# Interface mutations in a minibinder against a PTS lactose/cellobiose transporter subunit IIA

The target was the PTS lactose/cellobiose transporter subunit IIA from Erysipelotrichales.

Target sequence: METYNDRKTEMIHASMQMISHCGEADKRIHEALKKANQDNFTGIEGLLKEAKEFLNQAHLAQSHIIQTSIEQEEEITLLLFHHAQDIYMTKNTELITAEHLVNLYKKICAVKEACLR

Starting minibinder sequence: MSEFVRQLMQALSDNPDASFDEILESIEQAAEETELGQRERRLVEMGKEVVEVGKEEGDAALARNVIMQILKSQ

Backbone model:
């Protein structure tokens, strides 16, 4: 029989996984932006794809916690989980923004090349 | 950024291979050496929860990394 303390421990672990996955996504997002700022677009699509895959893993962990809460008819009051959600939402927005910024860097680079010709 | 967050981030950064006891000591030392508001007291609580579950998983690096990510989000 699963107790409240067992469920709380499982939620903490899942929240830690969410935060960890978000950290791995963050590393790739920032590396991609750093490379784009230097007009180096090699490997950027791979980095952003990896970041998205990490955020998908964080999303799955979040969805599992939420589904368990619905099945148990319990509100989620764990502060760590709500903090993990905030981090996830922030990193998801950063990824979307980074995709747009990379495209902007590419356009700037193309204009500079056209002007030199 | 509060002084608690700055001190704890520095301590964890200086000790990337910290054991569970060292991570807990860093949290407690930062809490003793700085003035804690309500937000910082909640960070102490979250950090201790992370260490406790990290001990059950046998993964001090995960616990440290998660705490660092929480602090960076402040």
């Amino acid at each position: 029989m699963e107790t409240y303390n067992d469920r709380k421990t499982e939620m903490i672990h899942a929240s830690m996984q969410m935060i960890s996955h978000c950290g791995e996504a963050d590393k790739r997002i920032h590396e991609a932006l750093k490379k784009a700022n230097q007009d180096n677009f090699t490997g950027i699509e791979g980095l952003l794809k990896e970041a998205k895959e990490f955020l998908n893993q964080a999303h799955l962990a979040q969805s599992h916690i939420i589904q368990t809460s619905i099945e148990q008819e319990e509100e989620i009051t764990l502060l760590l989980f709500h903090h993990a959600q905030d981090i996830y939402m922030t990193k998801n927005t950063e990824l979307i923004t980074a995709e747009h910024l990379v495209n902007l860097y590419k356009k700037i680079c193309a204009v500079k090349e056209a002007c030199l010709r | 950024m509060s002084e608690f967050v700055r001190q704890l981030m520095q301590a964890l950064s200086d000790n990337p291979d910290a054991s569970f006891d060292e991570i807990l000591e860093s949290i407690e030392q930062a809490a003793e050496e700085t003035e804690l508001g309500q937000r910082e007291r909640r960070l102490v609580e979250m950090g201790k929860e992370v260490v406790e579950v990290g001990k059950e998983e046998g993964d001090a690096a995960l616990a440290r990394n998660v705490i660092m990510q929480i602090l960076k989000s402040q």

All structures and outcomes described here were computed predictions, and none was measured.

## Helices 3 and 4 around target Met16

The variant E56D+L62I ranked worse than the starting design, which remained the incumbent. Binder Leu62, in helix 4, had rested against target Met16, whereas isoleucine only grazed it. In helix 3, the shorter Asp56 lost the faint contact that Glu56 had made with target Thr9. Both mutations thus drew the binder back from the target, and either could have been responsible.

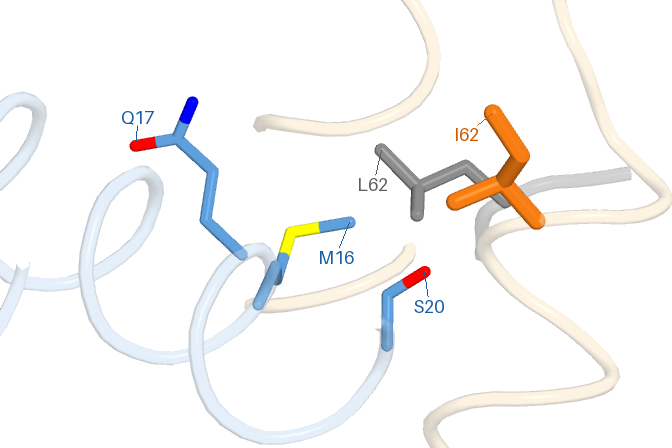
L62I is shown near target Met16, Gln17 and Ser20, with the old side chain in gray, the new one in orange and target residues in blue. Dashes in these pictures mark polar contacts in a single prediction; the description keeps to bonds found in a majority of the models.

E57F+A63V+V66D produced a large predicted loss. In the incumbent, binder Glu57 lay against target His13, Ala63 brushed target Met16, and Val66 packed against target Met16 and Ile19. The variant could not be placed reliably on the target, so its contacts were unknown. Burying the charge of Asp66 against nonpolar side chains was a plausible cause, although the other mutations may have contributed.

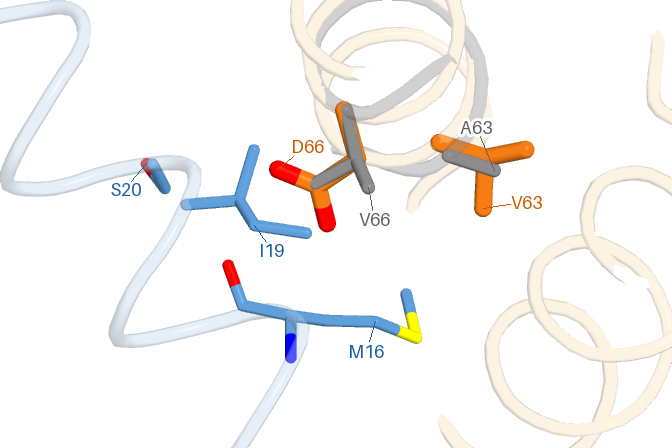
V66D and A63V are superimposed on the incumbent's pose beside target Met16, Ile19 and Ser20.

V66P+I70V was predicted to be strongly deleterious. No dependable binding mode emerged. Proline lacks the backbone amide hydrogen that a helix uses for hydrogen bonding, so it may have distorted binder helix 4 where Val66 had met target Met16 and Ile19. Valine at binder position 70 also removed a carbon from a side chain that had reached target Ile19 and His83.

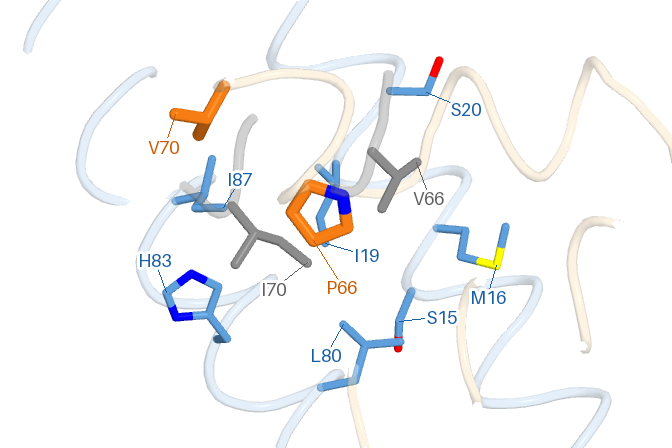
V66P and I70V are overlaid on the incumbent's pose near target Met16, Ile19, Leu80 and His83.

The combination V53L+E56Q+S73N ranked far worse than the incumbent. Binder Val53 had been nestled among target Thr9, Ile12, His13 and Met16, with binder Glu56 at the margin. Binder Ser73 had formed a hydrogen bond to target His83 and lain against target Ile87. Larger side chains at positions 53 and 73 may have crowded these sites, but the variant's placement was too uncertain to show this.

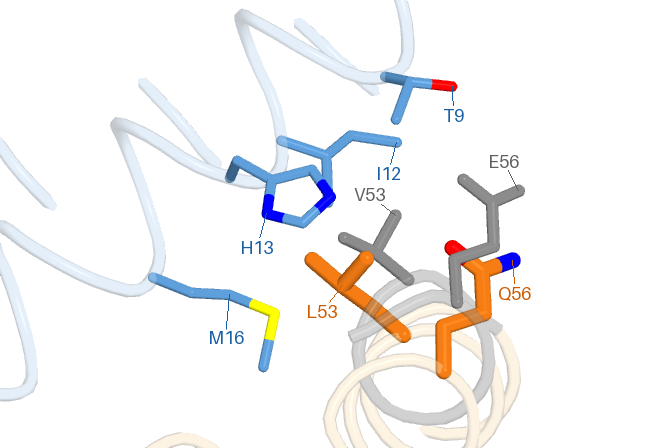
V53L and E56Q appear with target Thr9, Ile12, His13 and Met16.

With R42Y+V53S, the design was predicted to bind worse. Binder Tyr42 packed against target Leu79, as arginine had done. The clearer change was at binder position 53, where serine kept the contact with target Met16 but gave up those with Thr9, Ile12 and His13. A small polar group probably filled this site less well than valine, although the mutation was not examined alone.

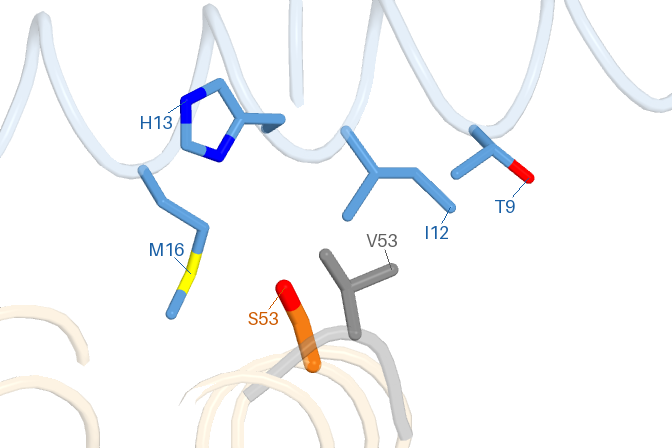
V53S is shown among target Thr9, Ile12, His13 and Met16.

## The surface from target Ile19 to Leu80 and His83

M46K+V50D was predicted to be very harmful. Binder Met46 had stretched across target Leu79, Leu80 and His83, and binder Val50 had spanned target Met16 and Leu80. The variant yielded no credible complex. Both mutations put charges against a largely hydrophobic surface, where the cost of stripping away their water would probably have gone unrepaid.

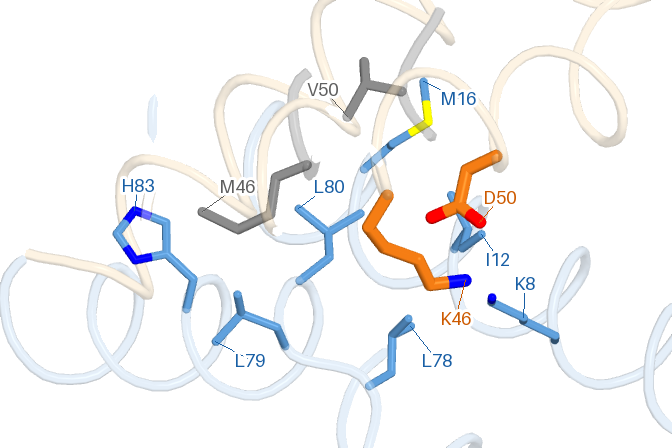
M46K and V50D are placed on the incumbent's pose near target Met16, Leu79, Leu80 and His83.

The pair E49D+V50Y also ranked far worse. Binder Glu49 had formed a salt bridge with target Lys8 while leaning on target Ile12. Aspartate retained the charge with less reach, and tyrosine introduced a bulky ring where binder Val50 had fitted against target Met16 and Leu80. Crowding by the ring was a reasonable explanation, but there was no trustworthy bound structure in which to check it.

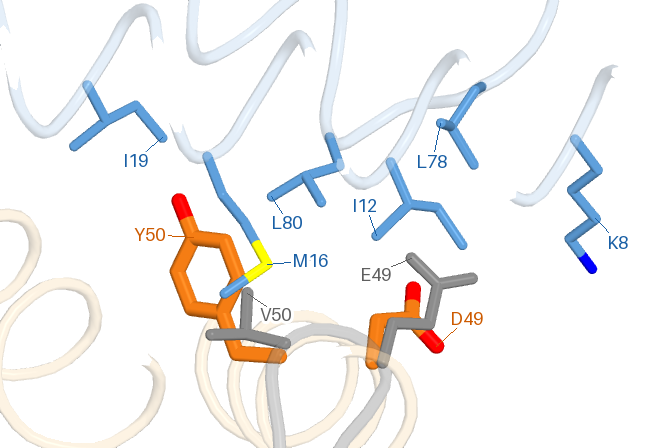
V50Y and E49D are drawn with target Lys8, Ile12, Met16 and Leu80.

For L62V+V66S+Q69M, the predicted loss was large. The original binder residues had formed a strip along helix 4, with Leu62 on target Met16, Val66 on target Met16 and Ile19, and Gln69 on target Ile19 and Gly23. The variant's orientation was unresolved. Serine, like aspartate and proline before it, accompanied a severe loss at position 66, suggesting a preference for valine there, although other mutations were always present.

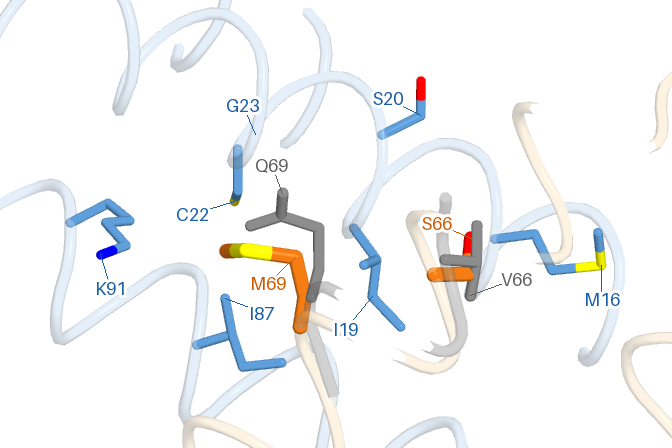
Q69M and V66S are shown beside target Met16, Ile19, Ser20 and Gly23.

V50E+Q69Y+S73N was predicted to bind far worse than the incumbent. It too lacked a well-defined position on the target. Glutamate brought a charge to the nonpolar site of binder Val50, tyrosine added bulk opposite target Ile19 and Gly23, and asparagine replaced the hydroxyl that had bonded to target His83. Any of these could have disrupted the fit.

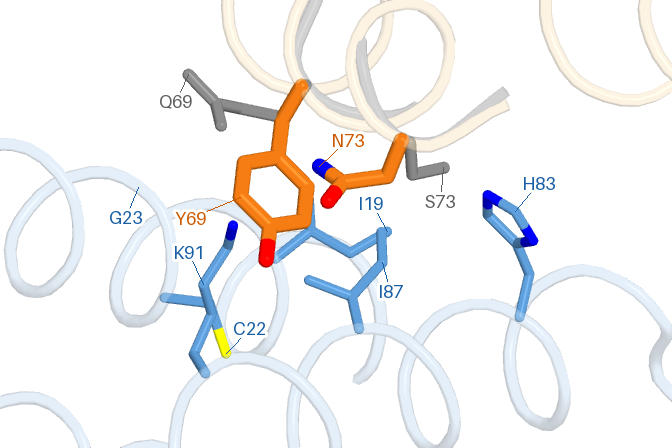
Q69Y and S73N are superimposed on the incumbent's pose near target Ile19, Gly23, His83 and Ile87.

M46A+I70T was predicted to be highly deleterious. Binder Met46 and Ile70 had approached target His83 from separate helices, the former also covering target Leu79 and Leu80 and the latter target Ile19. Alanine removed most of one side chain, and threonine made the other smaller and more polar. Lost hydrophobic packing was the likely reason, though no reliable complex was available to confirm it.

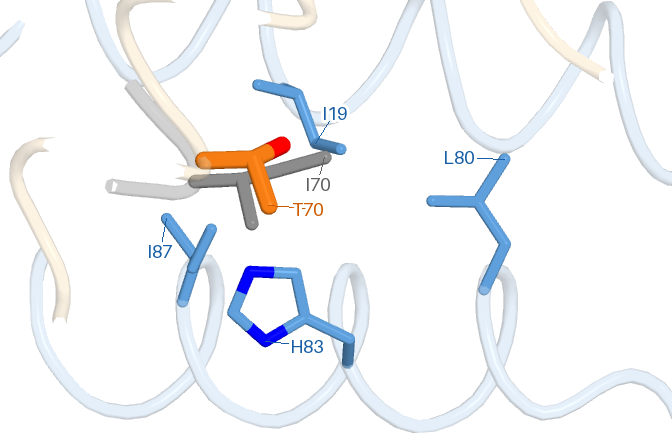
I70T appears with target Ile19, Leu80, His83 and Ile87.

## The flanks near target Lys8 and Ile87

R42A+E49V ranked far worse than the incumbent. Binder Ala42 lost the packing of Arg42 against target Leu79 and only skimmed target Ile76. Binder Val49 still touched target Ile12 but could not form the salt bridge with target Lys8. Binder Glu45 and Met46 acquired packing against target Ile76, which apparently did not compensate for what had been removed.

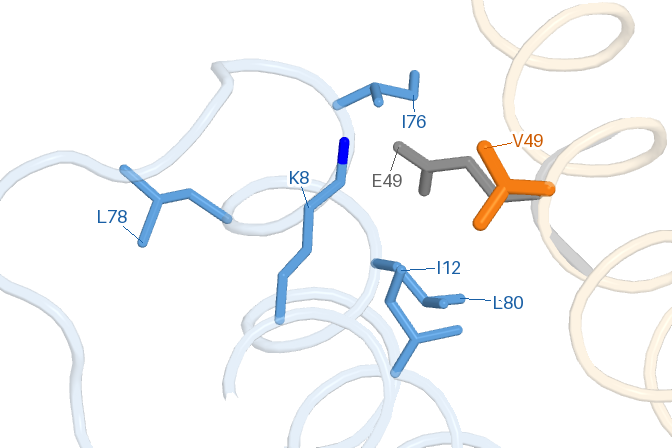
E49V is shown with target Lys8, Ile12, Ile76, Leu78 and Leu80.

The variant V50S+S73K gave a large predicted loss. Its bound arrangement could not be established. Serine reduced the nonpolar surface offered to target Met16 and Leu80, while lysine put a long, charged chain where binder Ser73 had met target His83 and Ile87. Charged, aromatic and small polar replacements of binder Val50 had all accompanied severe losses, consistent with a site that required a compact hydrophobic residue.

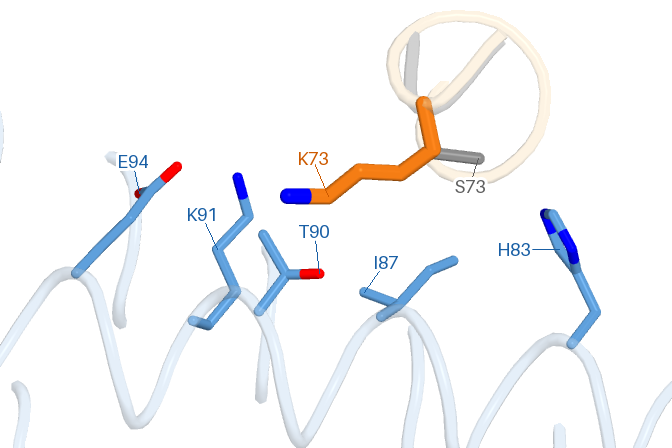
S73K is overlaid on the incumbent's pose near target His83, Ile87, Thr90, Lys91 and Glu94.

E49L+E57N was predicted to be harmful, and the starting design was again retained. Leucine at binder position 49 preserved the packing against target Ile12 but gave up the salt bridge to target Lys8. At binder position 57, the shorter asparagine made only a glancing contact with target His13. The loss may have reflected either weakened attachment along helix 3.

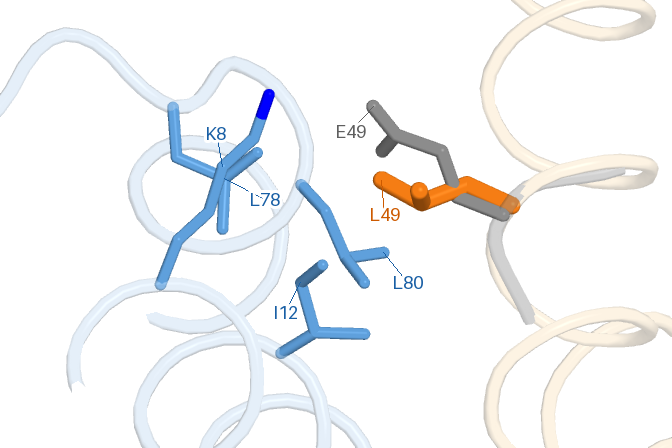
E49L is drawn beside target Lys8, Ile12, Leu78 and Leu80.

E56M+Q69N ranked better and became the incumbent. Binder Met56 touched target Thr9 only lightly, as glutamate had. Binder Asn69 exchanged the firmer packing of glutamine against target Ile19 and Gly23 for slight contacts with those residues and target Ile87. These contacts did not explain the gain, and neither mutation could be credited separately.

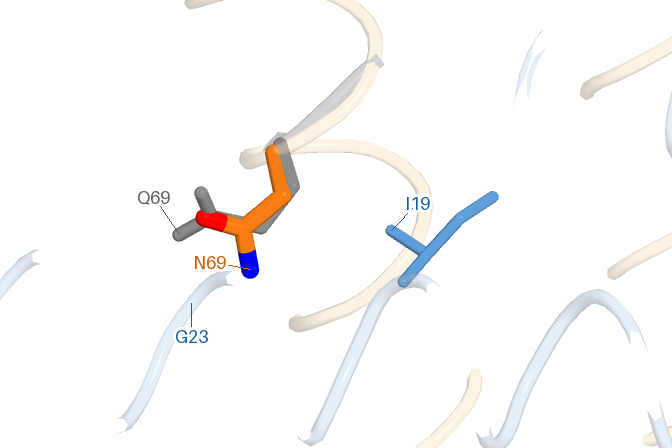
Q69N is shown opposite target Ile19 and Gly23.

## Along the target helix bearing Glu10, His13 and Ser20

Added to this incumbent, E32R+E49D was predicted to be beneficial, and both mutations were carried forward. Binder position 32, in helix 2, had no persistent target contact before or after. Binder Asp49 lay against target Ile12 just as Glu49 had, and the salt bridge to target Lys8 was already absent from the incumbent. The contacts therefore left the gain unexplained. The result did suggest that tyrosine had been the main liability in E49D+V50Y, although the backgrounds differed.

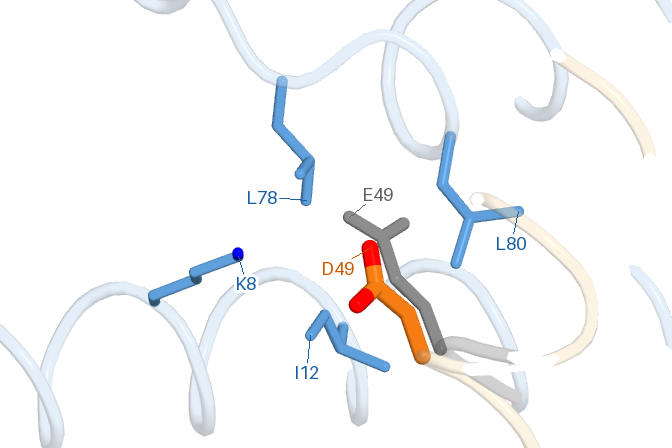
E49D appears with target Lys8, Ile12, Leu78 and Leu80.

F20V+S26A+E57K brought a predicted gain and replaced the incumbent. Binder Lys57 gave up a hydrogen bond that Glu57 had by then formed with target His13, but it kept the packing there and added a salt bridge to target Glu10. Lysine suited this site chemically, since its hydrocarbon stem could lie along the histidine while its amine reached the carboxylate. Binder Asn65 also gained a hydrogen bond to target Ser20. The charge reversal was the most direct explanation, but the helix 2 mutations at positions 20 and 26, which made no lasting target contact, could have acted indirectly.

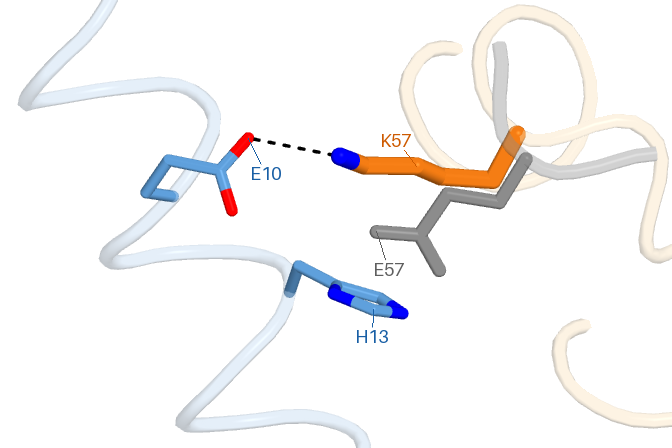
E57K is shown with target Glu10 and His13.

E45Y+D49E+A63L was predicted to bind far worse than the new incumbent. Binder Glu49 recovered the salt bridge to target Lys8 and stayed against target Ile12. Binder Tyr45 only brushed target Lys8 and Leu79, and binder Leu63, like alanine, scarcely reached target Met16. Nothing in these contacts accounted for so large a loss. The bulkier residues may have strained the binder's own packing, and the restored salt bridge was not enough to rescue the variant.

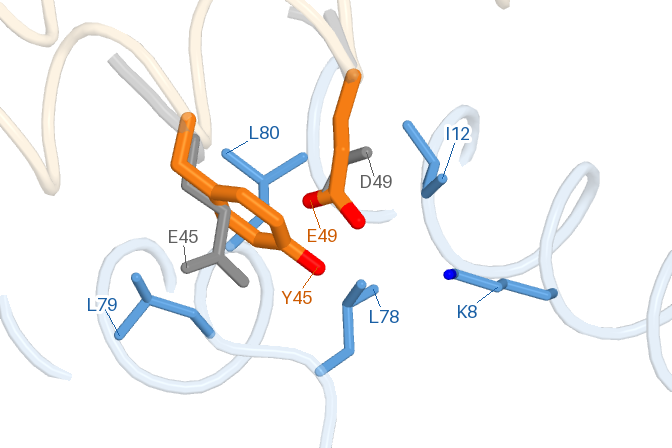
D49E and E45Y are drawn near target Lys8, Ile12 and Leu79.

K57R+N65Q was predicted to be neutral and was not carried forward. Binder Arg57 kept the salt bridge to target Glu10 and the packing against target His13, to which it added a hydrogen bond. Binder Gln65 retained the hydrogen bond to target Ser20, packed against it and also bonded to target Glu24, while binder Asn69 settled against target Ile19. The added polar contacts may have been offset by the cost of desolvating and ordering longer side chains.

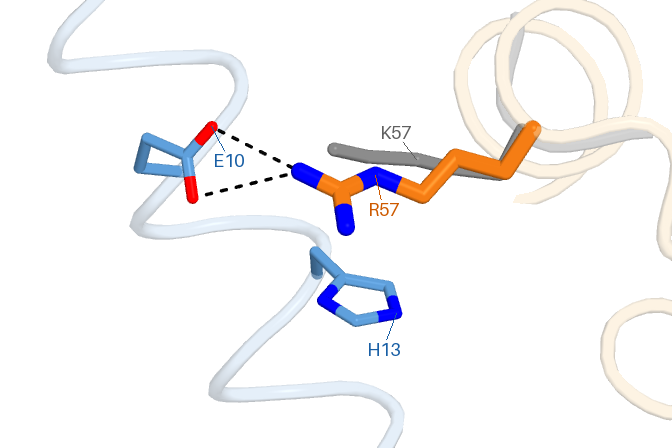
K57R appears beside target Glu10 and His13.

V53F+L62A+N65S ranked worse than the incumbent. Binder Phe53 contacted the same target residues as valine, but binder Lys57 lost its hold on target Glu10 and His13, perhaps displaced by the ring one helical turn away. Binder Ala62 hardly reached target Met16, and Ser65 lost the hydrogen bond to target Ser20. A new salt bridge from binder Asp49 to target Lys8 and packing of binder Asn69 against target Ile19 seemingly failed to make up for these losses.

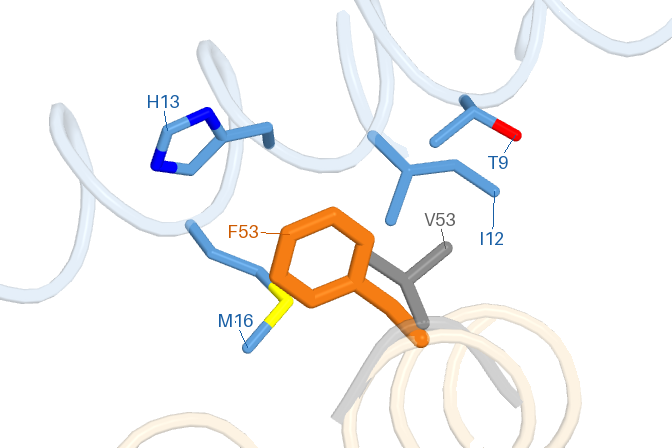
V53F is shown among target Thr9, Ile12, His13 and Met16.

## The interface as a whole

The best design carried F20V+S26A+E32R+E49D+E56M+E57K+Q69N. It ranked far better than the starting design, and its interface was predicted with confidence.

Final minibinder sequence: MSEFVRQLMQALSDNPDASVDEILEAIEQAARETELGQRERRLVEMGKDVVEVGKMKGDAALARNVIMNILKSQ

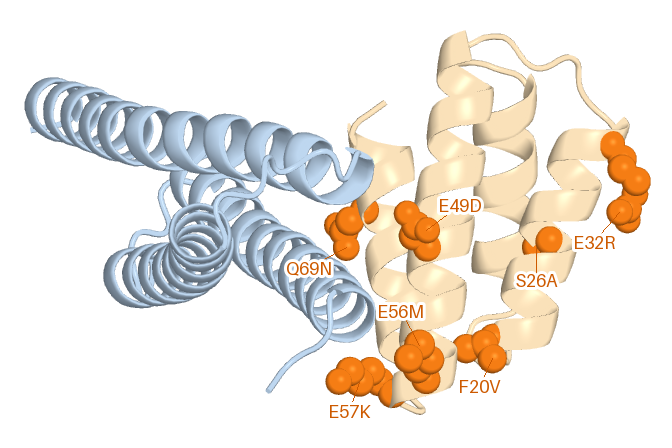
The whole final complex is shown with the target in pale blue, the binder in pale orange and side chains that differ from the start as orange spheres.

The predictions favored a hydrophobic core on binder helices 3 and 4. Met46 supplied a long, flexible side chain for target Leu79, Leu80 and His83. Compact valines at binder positions 50, 53 and 66, together with Leu62, surrounded target Met16, while binder Ile70 covered target Ile19 and His83.

Around this core, the favored binder had Arg42 against target Leu79, an acidic residue at position 49 against target Ile12, and Met56 against target Thr9. It placed a long, positively charged side chain at position 57 for target Glu10 and His13, an amide at position 65 for target Ser20, and a small hydroxyl at position 73 for target His83. A salt bridge to target Lys8 was not required.

The predictions disfavored charged, polar or shortened side chains in the core, added bulk at binder positions 50 and 53, and proline within helix 4. Extra peripheral contacts did not in themselves ensure a predicted gain. Because every variant combined several mutations, these preferences for individual positions remained inferences.